Q: An arginine juts from a helix of my target, a DUF4325 domain-containing protein from Treponema. How does my nanobody meet it?

Target: MEYQMDKYGTNITNEEVTSKLSNDIMKIINDTKDEIITLNFGNIKLLSTIAARSIFKPIADKYNLEKMFQRIEMLNVEKDLRVILNHALNSLVSET

Starting nanobody: QVKLQESGGGLVQPGESLTLSCAVSVRSVSIYELGWYRQAPGKQREMVASITRDGLRFYLDSVKGRFTVSRDNTKNTVKLQMNSLKPEDTAIYYCNADTEYDDIITDYWGQGTQVTVSS

A model of the two together, with the target as the first chain:
Amino acid sequence: MEYQMDKYGTNITNEEVTSKLSNDIMKIINDTKDEIITLNFGNIKLLSTIAARSIFKPIADKYNLEKMFQRIEMLNVEKDLRVILNHALNSLVSET
Amino acid sequence: QVKLQESGGGLVQPGESLTLSCAVSVRSVSIYELGWYRQAPGKQREMVASITRDGLRFYLDSVKGRFTVSRDNTKNTVKLQMNSLKPEDTAIYYCNADTEYDDIITDYWGQGTQVTVSS
């Protein structure tokens, strides 16, 4: 199943956007049993480290990091965004 | 000094499969993001797939559903399973290992392995 990260715009920098994205992804994880959810970043222009944490921390808190990573994969992430995502997600790993 | 050695490239027909493997000469690959890049003649090198220390996978759109990246930290290897190969997949495939140490990103590259999908 593919989820479009640009659903609420191409700039992911504020809490309103990150809250909606996090809730949508969490609902898909909850409503599907073992399906991998592909997060498509193809049209994303801006993503902050704080915003990336805000999307994924609630999901990791509910399902733990290992199960979250088994359920998701990333598509079309440009290098700059990949670095930001890695930093944000590594910071979640160190909190456990 | 980190050394990367690719293997598994070759000449295949469209629709066939190949498995690329990369051996990374370190005590432990666990601190590295590992990945596969490719470069076709006259084109820029592009990331095909990568896998983080914790197993999160990233893919190029054109290979999604056909290619699978995996890592084996006990064998210090990263693999790329390439299914349903197409002529446009023809390129030199490079293994990459990178890590950030003290705000310095350090990356290492193999010499590449040729994958040719005949028309």

A: Numbering sequentially along each chain, rather than by an antibody scheme, that is target Arg82. It forms a salt bridge with binder Glu33 and a hydrogen bond with binder Tyr37. Nearby, the binder's CDR2 pairs backbone to backbone with the target's strand at Met74. Every structure and change in binding here is predicted, not measured.

Q: Binder Arg53 grazes target Asn90, and binder Leu56 rests against target Phe69, Ile72 and Met74. Does R53Y+L56Y bind less well than the start?

A: Yes, far less well in the prediction. No reliable pose emerges. Tyrosine may be too bulky for the leucine's spot, but either mutation could be responsible.

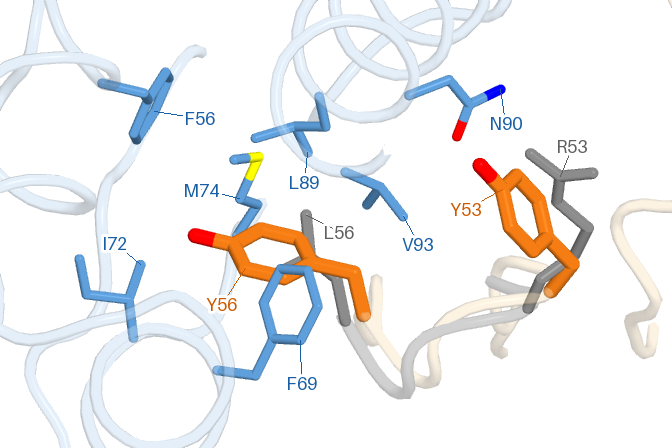
R53Y+L56Y near target Phe69, Ile72, Met74 and Asn90, with old side chains gray, new ones orange and target residues blue. These views use one predicted model apiece and draw its polar contacts as dashes; only those that persist from model to model count as bonds in the text.

Q: Binder Glu33 holds target Arg82 and Asn86, and binder Ser50 brushes that arginine. Binder Arg57 bonds to target Glu73 and the Ile72 and Met74 backbone. Is E33F+S50Y+R57F worth pursuing?

A: No, predicted binding is far worse. The mutant cannot be placed confidently, plausibly because it gives up salt bridges.

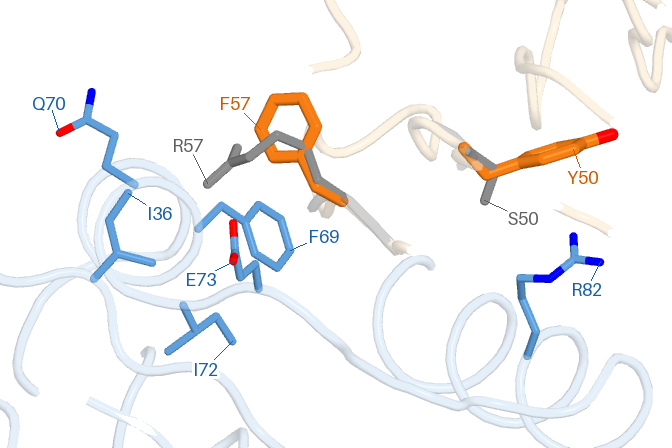
S50Y+R57F laid onto the earlier pose, near target Ile72, Glu73 and Arg82.

Q: Binder Ser50 and Thr52 just reach target Arg82 and Asn86, respectively. Is S50L+T52G deleterious?

A: No, it is computed to be neutral, so the start remains the running best. Leu50 leans on target Arg82, but gains seem offset by losses, including binder Glu100's hydrogen bond to target His87.

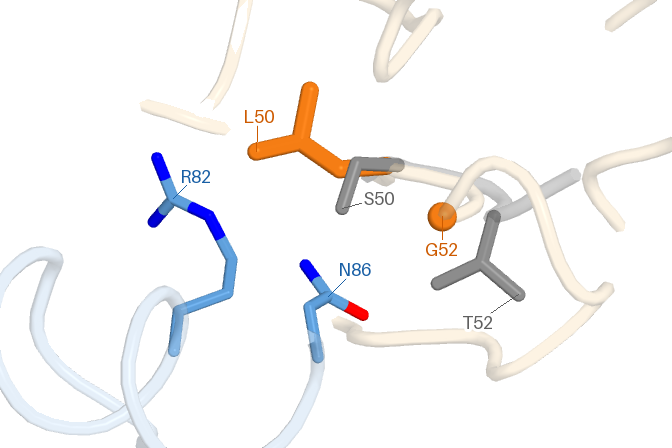
S50L+T52G beside target Arg82 and Asn86.

Q: Binder Asp54 lies against target Phe69. Would D54F be a step backward?

A: No, a predicted step forward, and it becomes the running best. Phe54 touches both Phe69 and Val93 of the target, a hydrophobic patch that probably suits a ring better than a carboxylate.

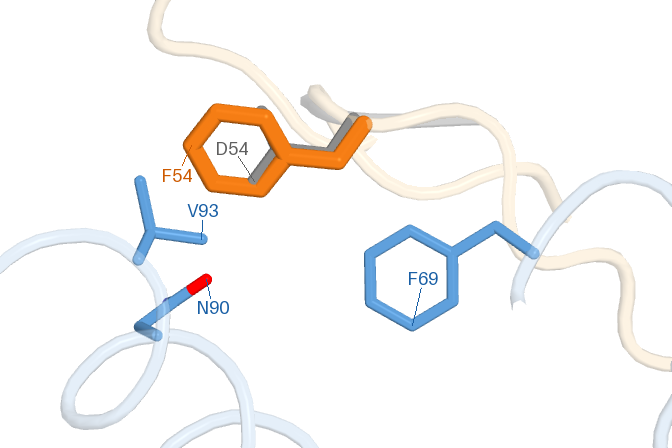
D54F with target Phe69, Asn90 and Val93.

Q: Tyr101, in the binder's CDR3, has no lasting target contact. Before I order Y101K, does it hurt binding?

A: No, it is modelled as essentially neutral and is not kept. The lysine finds no steady partner either.

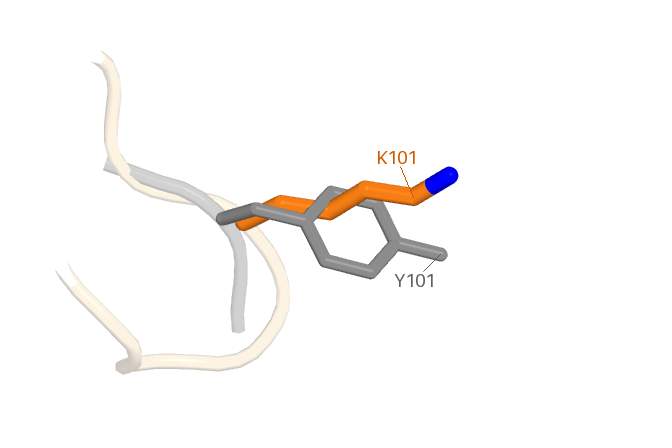
Y101K, with no target residue close enough to draw.

Q: Binder Arg53 skims target Asn90, while binder Phe58 sits against target Met74, Val77 and Arg82. Would R53K+F58L bind weaker or stronger?

A: Much weaker, by prediction. Lys53 keeps the light touch, but Leu58 no longer reaches target Met74. That gap may explain the loss, though neither mutation is isolated.

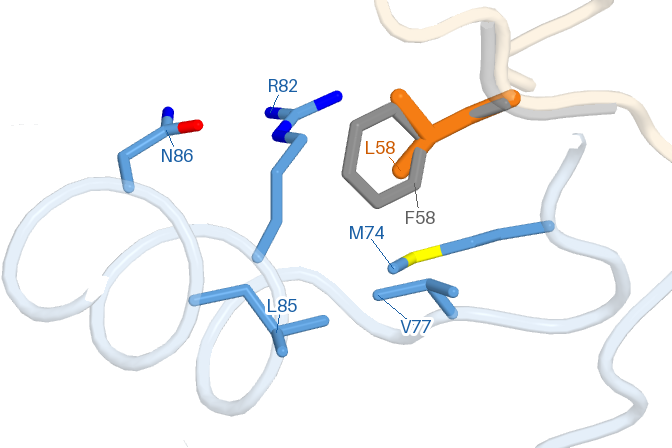
F58L among target Met74, Val77 and Arg82.

Q: F54R+F58Q replaces the ring on target Phe69 and Val93 and the ring beside target Met74. Does it bind less well than the running best?

A: Yes, it is expected to bind far less well. There is no trustworthy pose; polar side chains presumably suit these greasy surfaces poorly.

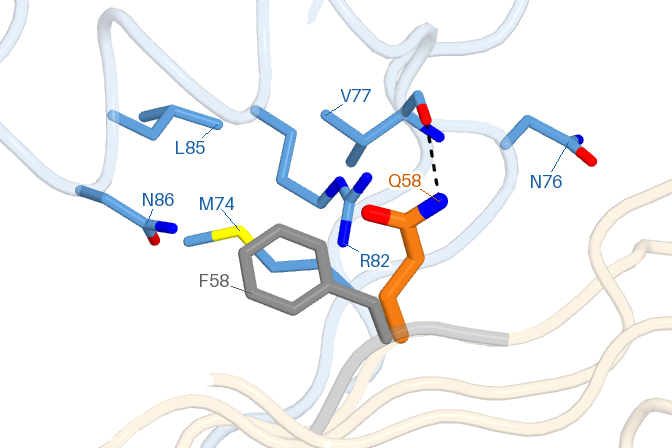
F58Q near target Met74, Val77 and Arg82.

Q: Binder Phe54 covers target Phe69, which binder Gly55 only grazes. Binder Tyr59 lies on target Glu73 and pairs with the neighboring backbone. Is F54V+G55F+Y59N worth pursuing?

A: No, computed binding is worse. Asn59 hydrogen-bonds to target Glu73 and keeps the pairing, but binder Arg57 and Asp61 lose hydrogen bonds to target Ile72 and Asn76. Those losses or the smaller Val54 could be the cause.

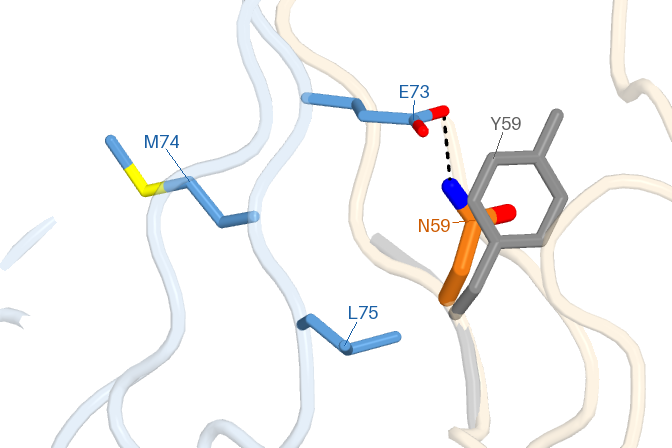
Y59N beside target Glu73, Met74 and Leu75.

Q: Is F58W, enlarging the ring against target Met74, Val77 and Arg82, deleterious?

A: Yes, strongly so in the prediction. Trp58 additionally reaches target Leu85, yet binder Tyr59 and Asp61 lose their backbone hydrogen bonds to target Asn76. The bigger ring probably pries that end of the pairing apart.

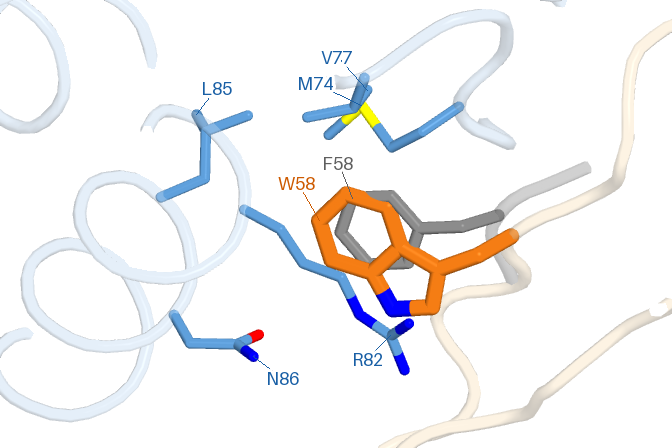
F58W among target Met74, Val77, Arg82 and Leu85.

Q: Binder Arg57 and Tyr59 both meet target Glu73, while binder Asp103 has no steady partner. Would R57W+Y59F+D103Y be a step backward?

A: Yes, modelled binding worsens sharply. Trp57 and Phe59 lie along the target strand, and Tyr103 meets target His87. That packing may not repay losing the arginine's salt bridge and its hydrogen bond to target Ile72.

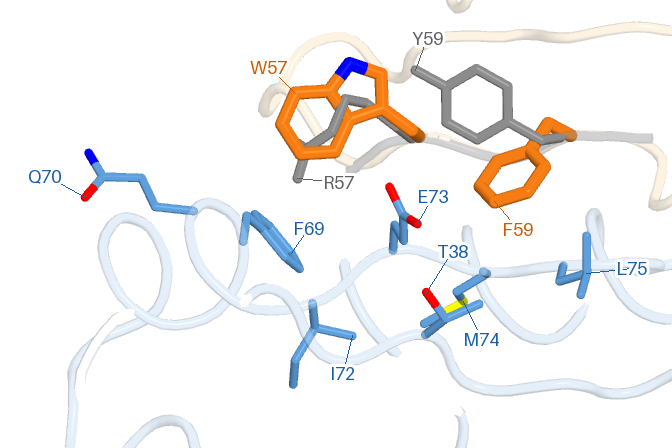
R57W+Y59F along target Ile72, Glu73, Met74 and Leu75.

Q: Binder Phe54 spans target Phe69 and Val93, and binder Ile105 makes no lasting contact. Before F54V+I105L goes on my order sheet, does it hurt?

A: Yes, predicted binding suffers. Val54 keeps target Phe69 but misses Val93, while Leu105 stays unengaged. Valine is probably too small to cover the patch well.

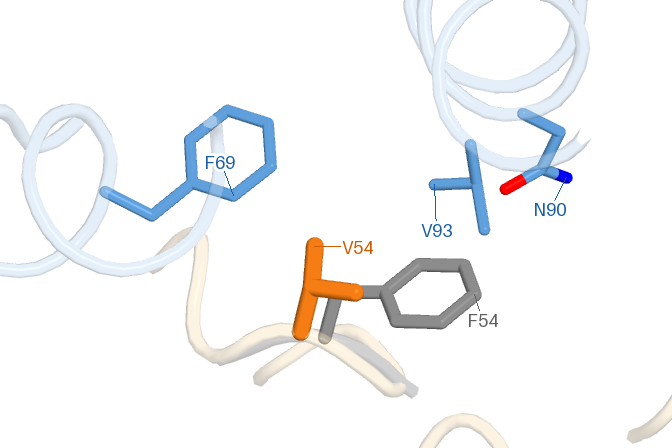
F54V with target Phe69, Asn90 and Val93.

Q: Binder Leu56 nestles among target Phe69, Ile72 and Met74. Would L56H bind weaker or stronger?

A: Far weaker, the prediction says, with no dependable pose. A polar ring likely fits this hydrophobic cluster badly.

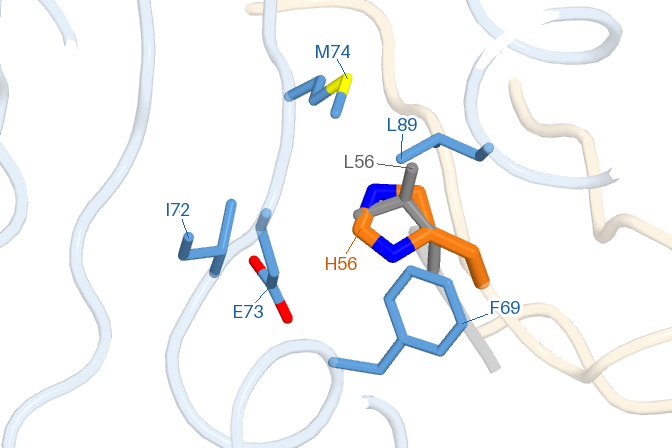
L56H near target Phe69, Ile72 and Met74.

Q: Binder Arg53 brushes target Asn90, binder Phe54 covers the hydrophobic patch, and binder Arg57 pairs with target Glu73. Does R53W+F54L+R57L bind less well?

A: Yes, far less well as modelled. Trp53 and Leu54 keep their predecessors' partners, but Leu57 retains only the backbone pairing with target Met74. The missing polar bonds are a plausible cause, though the other mutations may contribute.

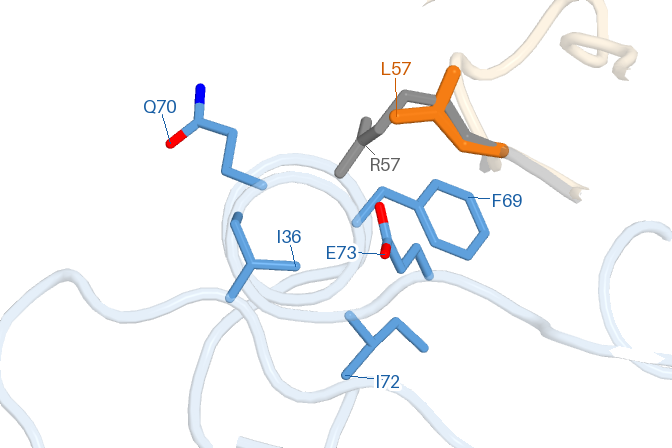
R57L near target Gln70, Ile72 and Glu73.

Q: Binder Thr52 and Arg53 only skim target Asn86 and Asn90. Is T52A+R53S worth pursuing?

A: Yes, it is predicted to bind far better, and joins D54F in the running best. Both new residues still touch lightly, but binder Phe54 now also presses on target Asn86, Leu89 and Asn90, while binder Arg57 loses its bond to target Ile72. Smaller neighbors may let the ring settle against the helix; their separate contributions are unknown.

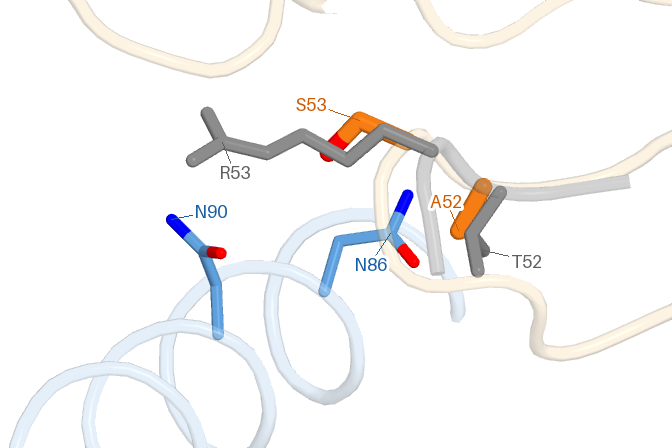
T52A+R53S beside target Asn86 and Asn90.

Q: Binder Ile105 and Thr106 lack steady target contacts. Is I105L+T106S deleterious?

A: No, it is expected to be neutral and is left behind. Neither new residue engages, and binder Glu100's added contact with target Val83 brings no evident benefit.

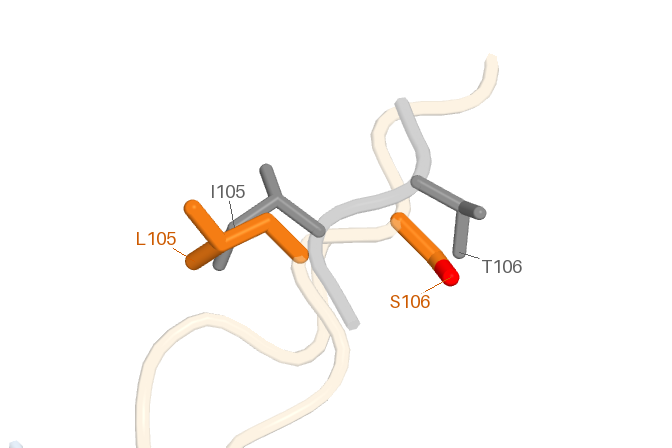
I105L+T106S, with no target residue near enough to show.

Q: Binder Phe58 rests on target Met74, Val77 and Arg82, and binder Tyr59 on target Glu73. Would F58W+Y59K be a step backward?

A: Yes, a large one in computed binding. Lys59 gains a salt bridge to target Glu73 and Trp58 reaches target Leu85, but binder Arg57 loses a hydrogen bond to the target's Phe69 backbone. Tryptophan is the likelier culprit, given its effect alone.

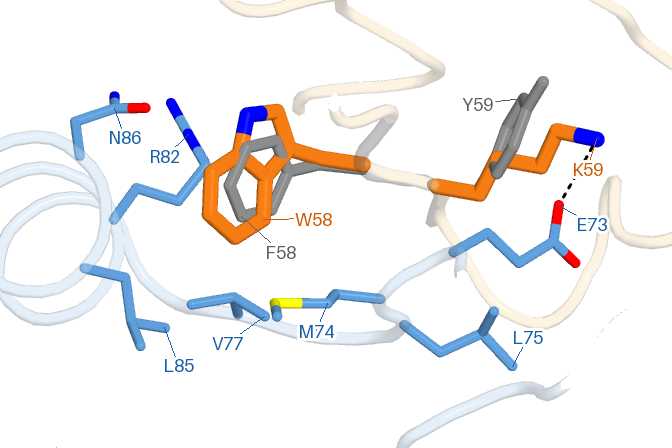
F58W+Y59K with target Glu73, Met74, Arg82 and Leu85.

Q: Binder Asp98 forms a salt bridge with target Lys79, while binder Ser28 and Tyr101 have no steady partners. Before I order S28G+D98A+Y101K, does it hurt?

A: No, it is predicted to help, and becomes the running best. Ala98 only grazes target Lys79, and Gly28 and Lys101 stay unengaged. However, binder Tyr32, Glu100 and Ile105 gain contacts with target Asn86, His87 and Val83, respectively. The loops may be resettling, but no single mutation can take the credit.

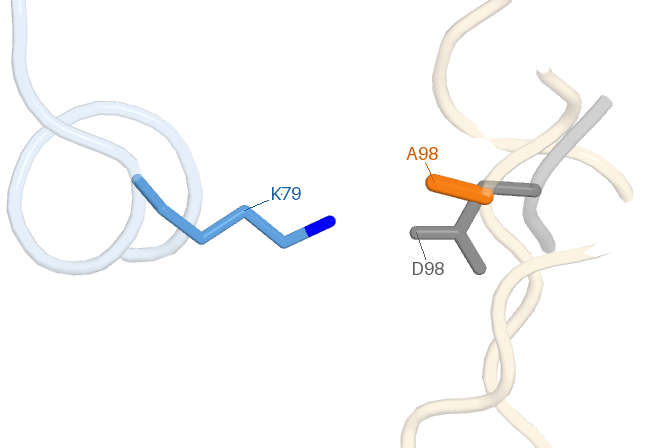
D98A beside target Lys79.

Q: Which design is best overall?

A: The one carrying S28G+T52A+R53S+D54F+D98A+Y101K. It is predicted to bind far better than the start, with a confidently modelled interface.

Its sequence: QVKLQESGGGLVQPGESLTLSCAVSVRGVSIYELGWYRQAPGKQREMVASIASFGLRFYLDSVKGRFTVSRDNTKNTVKLQMNSLKPEDTAIYYCNAATEKDDIITDYWGQGTQVTVSS

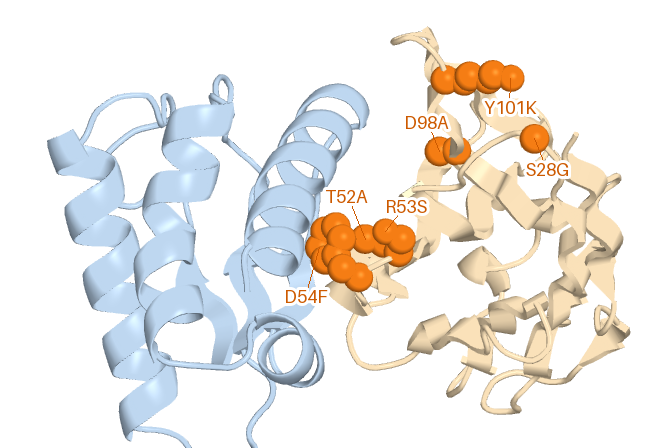
The final complex, with the target pale blue, the binder pale orange and side chains that differ from the start as orange spheres.

Q: So what does this target want from a binder?

A: The predictions favor a CDR2 that pairs with the target backbone at Met74 and Asn76 and presents well-sized hydrophobic side chains. Binder Phe54 covers the target patch around Phe69 and Val93, binder Leu56 fits against target Ile72 and Met74, and binder Phe58 lies by target Val77 and Arg82.

They also favor small residues together at binder positions 52 and 53, and keeping binder Arg57 for its polar bonds. Around that core, binder Glu33, Lys64 and Asp107 offer opposite charges to target Arg82, Glu2 and Lys79.

Mutants that shrink binder Phe54, put a polar ring at 56, or make 57 hydrophobic are all predicted to bind worse, though most carry other mutations too. Replacing binder Phe58 is also disfavored, even by a tryptophan that touches more of the target.